# Side-chain changes in a minibinder against a DUF4304 protein

The target is a DUF4304 domain-containing protein from Eubacteriales.

Target sequence: MDKKIFKKALEEVFRKFGFQYESNAFYHDDGSIITVITLQKSNFSNSFYINFGFLIKEESPDMIYPKEYDSDVFGRFTLELNGECCQSIDLDTVIIDDLLSAVTQFMNINIKPVLEGCLAKYFEINPKAVHTMSLRAKKYFKFNLNSSGNR

Starting binder: RRRFEYPETTPPGLDAAAGAYEFMETLISGDPDPDDIDYFRKRAERLAKEYPDPEERAAFEAAVRENIEALREYLR

In silico complex, binder last:
């Protein structure tokens, strides 16, 4: 798959979820959380990774265009391709329809709840994410999760 | 086959060192590859900034650096 076709196809998916492209990243702002998605090229093969982050705007009011590693919560897309979970997308072998289906599935399960204002749902689905989040996010989510008691 | 083991010099019990353990344990459990090393470093640099005490920042960075070096050897 050509790199330009790959990036354009992913751009179309992310735009369907309300992302805008700025400064080599895709951004969504629901008013409280900035979600960033980036494409990382492998240093070892013709492959890409899709990385993401959630930034709590209240905690970082001056950071309008964060990178995913600057965010409070970060992660990487795990895609179901050919019955296997993978984080690396090999452009030499990937089929575009399978890629778009797998990316859309990840967006619907893991990202969309956050875009709709429910970051707590993300941690229910991904409980290990608490171990890679920022200290201030641990305090913020612990306070918000405990005080909301929402379910 | 072979399981990753944390370096013996990684201290338990400090808030910053405990944070480094949790960070590294989570990343390693995701079955990382060599491309992840630079990504993990960038994230660790972001997290280290949250420790305003220089000794805590140094402890966090040292624990991450030791675990990343061990991870490199494991991935070879």
């Amino acid at each position: 798959m050509d790199k330009k076709i790959f990036k354009k196809a992913l751009e179309e998916v992310f735009r369907k979820f309300g992302f805008q492209y700025e400064s080599n990243a895709f951004y969504h702002d629901d008013g409280s959380i900035i979600t960033v998605i980036t494409l990382q090229k492998s240093n070892f093969s013709n492959s890409f990774y899709i990385n993401f982050g959630f930034l709590i705007k209240e905690e970082s009011p001056d950071m309008i265009y964060p990178k995913e590693y600057d965010s409070d919560v970060f992660g990487r897309f795990t895609l179901e391709l050919n019955g296997e979970c993978c984080q690396s997308i090999d452009l030499d072998t990937v089929i575009i329809d399978d890629l778009l289906s797998a990316v859309t599935q990840f967006m619907n399960i893991n990202i969309k709840p956050v875009l709709e204002g429910c970051l707590a749902k993300y941690f229910e689905i991904n409980p290990k994410a608490v171990h890679t989040m920022s200290l201030r996010a641990k305090k913020y989510f612990k306070f918000n999760l405990n005080s909301s008691g929402n379910r | 086959r072979r399981r990753f083991e944390y370096p013996e010099t990684t201290p338990p019990g400090l808030d910053a060192a405990a944070g480094a353990y949790e960070f590294m344990e989570t990343l390693i459990s995701g079955d990382p590859d060599p491309d992840d090393i630079d990504y993990f470093r960038k994230r660790a640099e972001r997290l280290a900034k949250e420790y305003p005490d220089p000794e805590e920042r140094a402890a966090f960075e040292a624990a991450v650096r030791e675990n990343i070096e061990a991870l490199r050897e494991y991935l070879r």

All structures and binding effects described here are computed rather than measured.

## 1. D35E/E50L

The binder mutations D35E/E50L are expected to hurt. Both lie in helix 2, where D35 hydrogen-bonds to the target's S42, Y49 and N43 backbone, and E50 to the backbone of its L135 and R136. The mutant cannot be placed reliably. Glutamate may overreach and leucine offers no side-chain hydrogen bonds, but their effects cannot be separated.

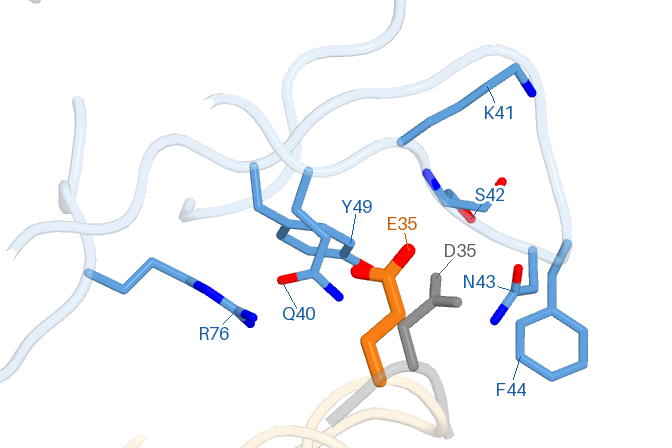
D35E overlaid on the earlier pose near target S42, N43 and Y49, with the old side chain gray, the new one orange and target residues blue. Dashes in these pictures mark polar contacts in a single prediction; the text goes by what most predictions agree on, which may be fewer bonds.

## 2. E50K

With E50K alone, the binder is predicted to bind more weakly than the starting design. Its position becomes uncertain. Lysine cannot accept hydrogen bonds from the target's backbone NH groups, and its charge would plausibly repel target R136.

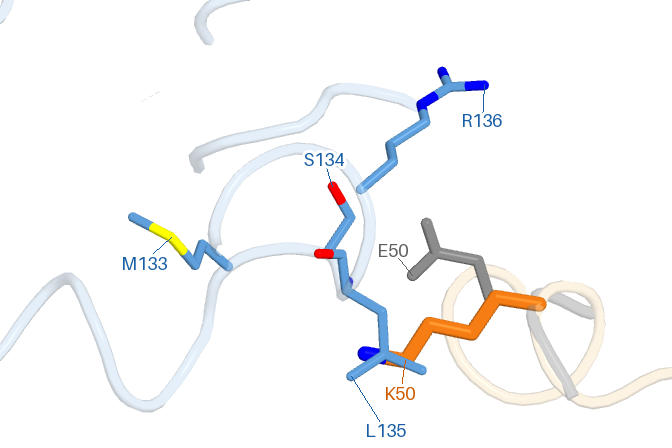
E50K overlaid on the earlier pose beside target S134, L135 and R136.

## 3. R43E

R43E is expected to hurt. From helix 2, the arginine lies against target Y69 and F74 and hydrogen-bonds to the backbone of Y69, S71, D72 and T132. Glutamate yields no dependable binding mode, probably because it cannot donate hydrogen bonds to those carbonyls.

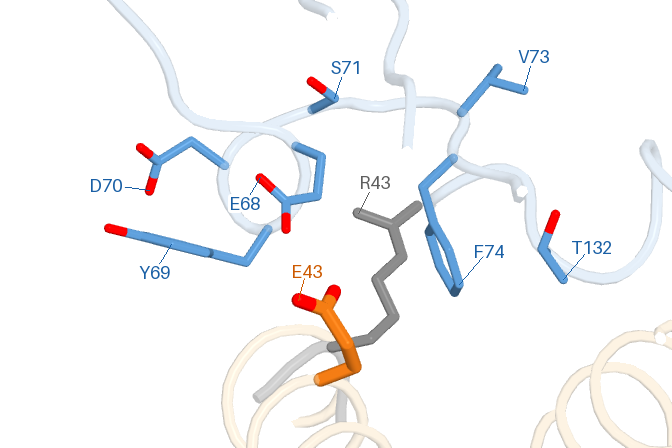
R43E among target Y69, S71, F74 and T132.

## 4. E50Y

The E50Y mutant is predicted to bind more weakly. No clear arrangement emerges, suggesting that a bulky, neutral ring cannot replace a carboxylate against the backbone of target L135 and R136.

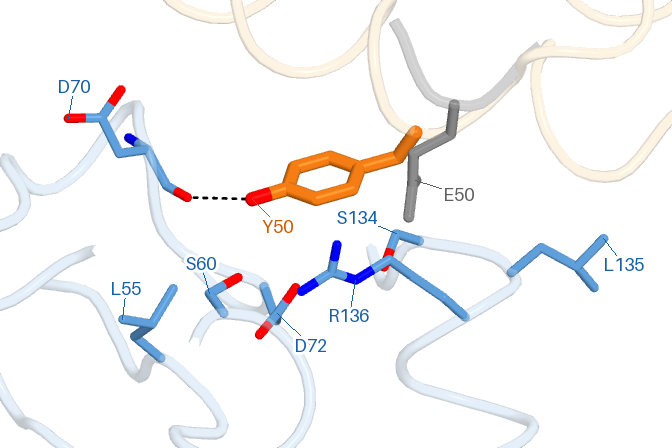
E50Y near target S134, L135 and R136.

## 5. R46E/Y51F

Together, R46E/Y51F are expected to hurt, so the starting binder remains the best design so far. R46, in helix 2, forms a salt bridge with target D72 and touches D70, while the loop residue Y51 rests on target L135. The mutant's placement is unresolved. Glutamate may repel the two aspartates, though the lost tyrosine hydroxyl could also matter.

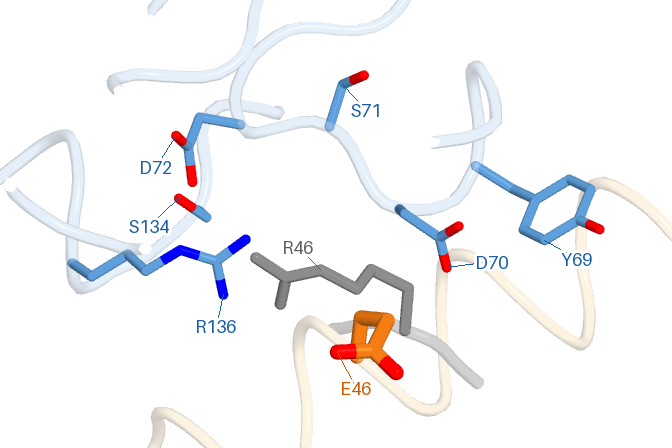
R46E near target D70, D72 and R136.

## 6. E50D

E50D is expected to help, and becomes the best design so far. The binder shifts, and the shorter acid keeps the backbone hydrogen bonds to target L135 and R136. It gives up contact with S134 but forms a salt bridge with R136, a likely source of the gain.

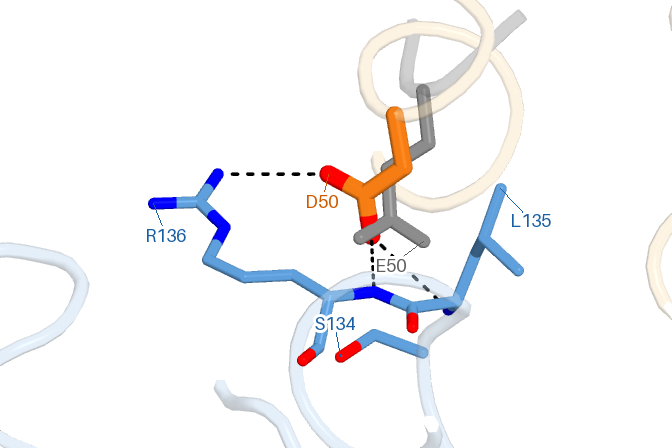
E50D beside target S134, L135 and R136.

## 7. R3H/R46S

Adding R3H/R46S gives a binder predicted to bind more tightly, and both mutations are kept. Serine trades the salt bridge to target D72 for a hydrogen bond to D70, and removes a positive charge near target R136, which may relieve repulsion. Loop position 3 loses its contact with target L145. The binder also moves, bringing its G13 backbone into a hydrogen bond with target K138, so the credit is uncertain.

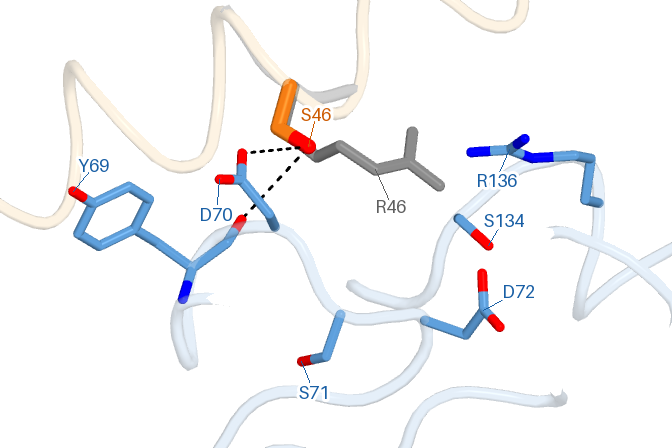
R46S near target D70, D72 and R136.

## 8. D15N/D36E/R43K/S46D

D15N/D36E/R43K/S46D is predicted to bind much more weakly than the best design so far. D15, in helix 1, has no lasting target contact, but D36, in helix 2, pairs with target R76. Lysine probably cannot reproduce the backbone bonds of R43, and D46 would put an acid beside target D70. With no credible complex, no single mutation can be blamed.

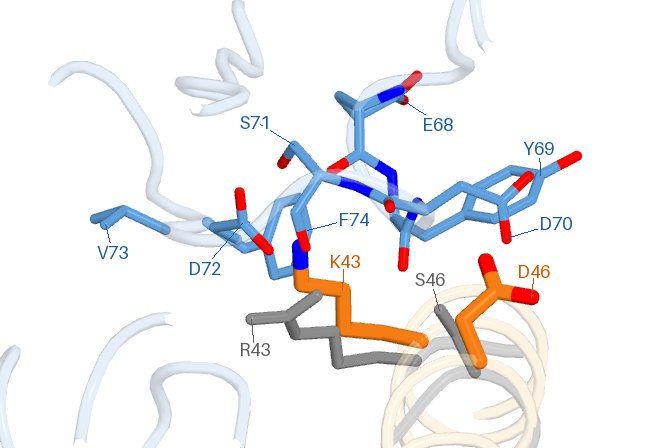
R43K/S46D overlaid on the earlier pose near target Y69, D70, D72 and F74.

## 9. D33E/Y39W

D33E/Y39W is expected to help and is carried forward. Loop position 33 retains its hydrogen bond to target Y49. In helix 2, Y39 touches target Q40, E68 and Y69, whereas W39 lies against N51, F74, G75 and R76, still hydrogen-bonding to E68. The larger ring may cover this surface better, although it is not tested alone. The binder shifts, and its T26 gains contact with target H131.

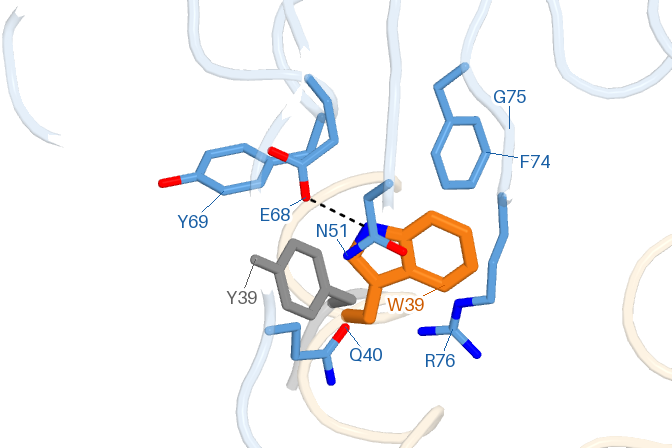
Y39W among target N51, E68, F74 and R76.

## 10. E33M/D35Y

The pair E33M/D35Y is expected to hurt badly. It removes both acids that hydrogen-bond to target Y49, including the one that also engages S42 and N43. The mutant has no well-defined position, perhaps because methionine and a bulky tyrosine fit this polar network poorly.

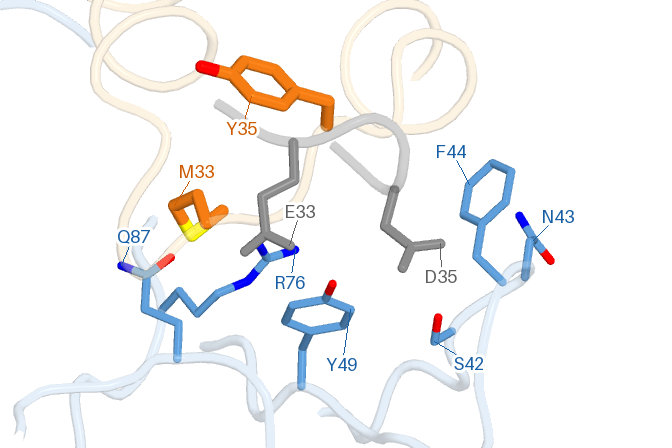
E33M/D35Y overlaid on the earlier pose near target S42, N43, F44 and Y49.

## 11. E22L/S46R/D50E/N67Y

E22L/S46R/D50E/N67Y is predicted to bind more tightly and becomes the best design so far. In helix 1, L22 still touches target H131, without glutamate's hydrogen bond. R46 now forms a salt bridge with target D70, while E50 keeps the backbone bonds but lacks aspartate's bridge to R136. Position 67, in helix 3, stays off the interface.

As the binder shifts, its T26 moves from target H131 to K128, L27 meets target F74, and F23 leaves target T132. These contacts do not clearly explain why a mutant that reverses two earlier mutations comes out ahead.

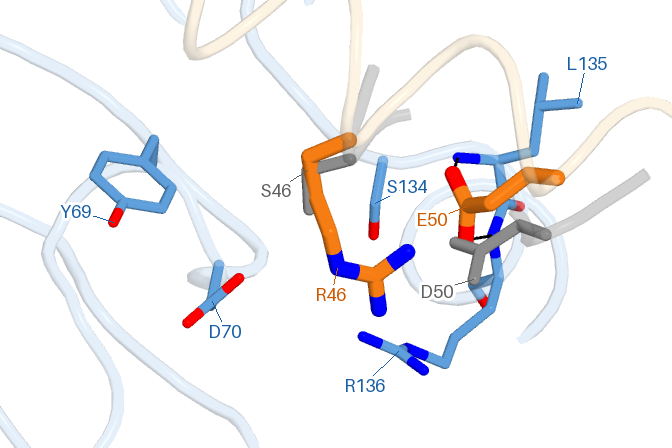
S46R/D50E near target D70, L135 and R136.

## 12. R46M/E50L

Much weaker binding is predicted for R46M/E50L. Neither hydrophobic side chain can replace the salt bridge to target D70 or the backbone bonds at L135 and R136, and the complex is left undefined. This fits the earlier losses without an acid at position 50, though methionine may contribute.

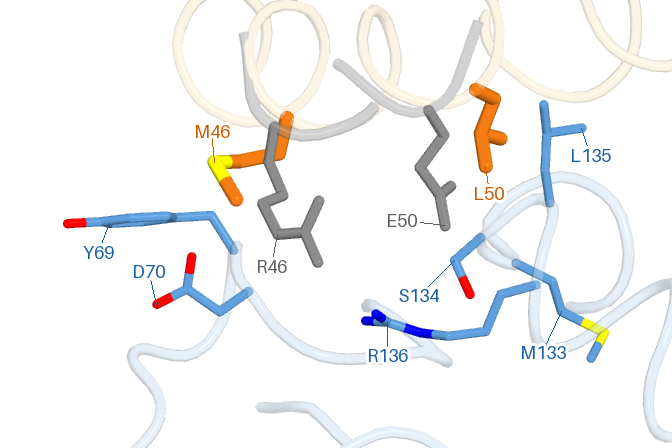
R46M/E50L overlaid on the earlier pose near target D70, L135 and R136.

## 13. E25S/R46S

E25S/R46S is expected to help, giving a new best design so far. Position 25, in helix 1, makes no persistent target contact before or after. S46 hydrogen-bonds to target D70 and the Y69 backbone, and binder E50 gains a salt bridge with target R136. Removing the nearby arginine plausibly favors that pairing, although E25S could act indirectly.

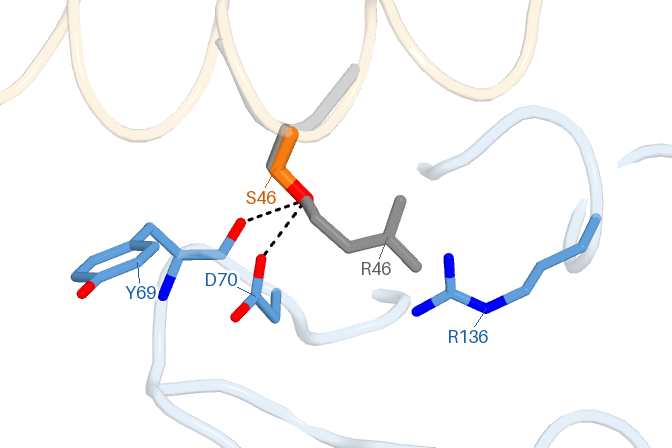
R46S beside target Y69, D70 and R136.

## 14. L27T/L47Q

The L27T/L47Q mutant is predicted to bind far more weakly. L27, in helix 1, touches target F74 and T132, contacts that threonine loses. Q47, in helix 2, stays against target S134 and adds a hydrogen bond to the L135 backbone. The binder moves, separating its T26 from target K128 and E50 from S134. The new bond apparently cannot offset the lost packing.

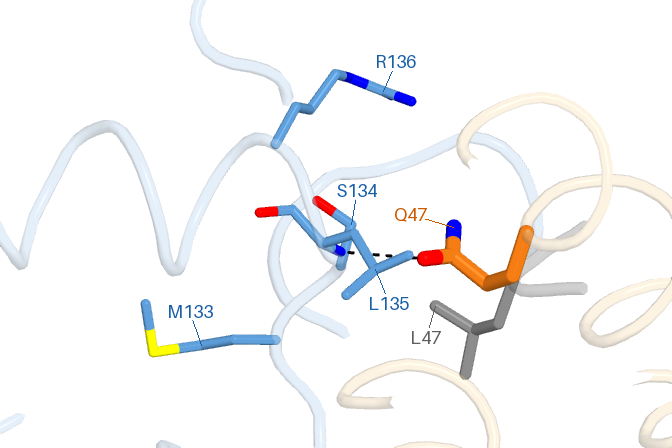
L47Q near target S134 and L135.

## 15. L22Q/D36E

L22Q/D36E is expected to hurt considerably. Q22 still touches target H131, and E36 keeps the salt bridge to target R76 while reaching Y49. Nearby, binder S29, E33 and D35 lose packing against target Q87, Y49 and S42, respectively, although F23 and R43 gain contacts elsewhere. The longer acid may disturb its neighbors, but the contacts do not readily explain so large a loss.

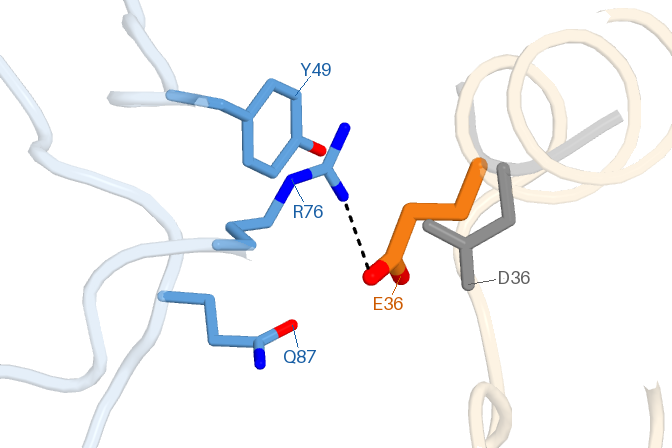
D36E near target Y49, R76 and Q87.

## 16. E33R/D36G/R43K/L47F

E33R/D36G/R43K/L47F is predicted to bind much more weakly. It replaces an acid bonded to target Y49, removes the partner of target R76, substitutes the backbone-binding arginine and adds bulk beside target S134. No reliable complex results, and any of these mutations could be responsible.

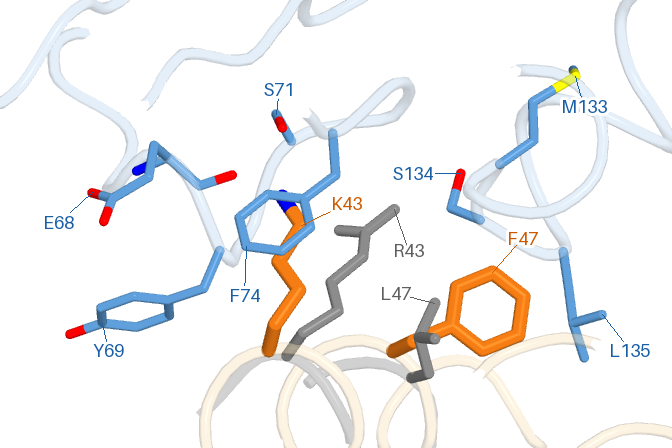
R43K/L47F overlaid on the earlier pose near target Y69, S71, F74 and S134.

## The resulting design

The best design overall is mutant 13, which carries R3H/E22L/E25S/D33E/Y39W/R46S/N67Y relative to the start. It is predicted to bind far more tightly than the starting binder, with a confidently modelled interface.

Final binder: RRHFEYPETTPPGLDAAAGAYLFMSTLISGDPEPDDIDWFRKRAESLAKEYPDPEERAAFEAAVREYIEALREYLR

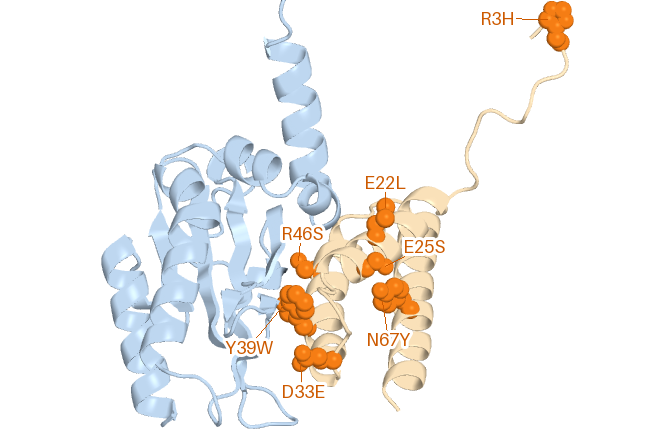
The final complex, with the target pale blue, the binder pale orange and side chains that differ from the start as orange spheres.

## What the predictions favor

Binder helix 2 carries most of the interface. The clearest preferences, supported by single mutations, are for an acid at position 50, either aspartate or glutamate, facing target L135 and R136, and for arginine over glutamate at 43, where it bonds to the target backbone.

Combined mutations give less certain guidance. They favor tryptophan at 39 against target F74 and serine at 46 beside target D70, although arginine is also workable there. They support keeping acids at 33, 35 and 36 to engage target Y49, S42 and R76, with aspartate at the latter two positions. Leucines at 22, 27 and 47 supply packing against target H131, F74 and S134.

The predictions argue against basic, aromatic or aliphatic side chains at 50 and an acid at 43. More tentatively, they disfavor lysine at 43, acids or methionine at 46, longer side chains at 35 and 36, and polar replacements for the interface leucines.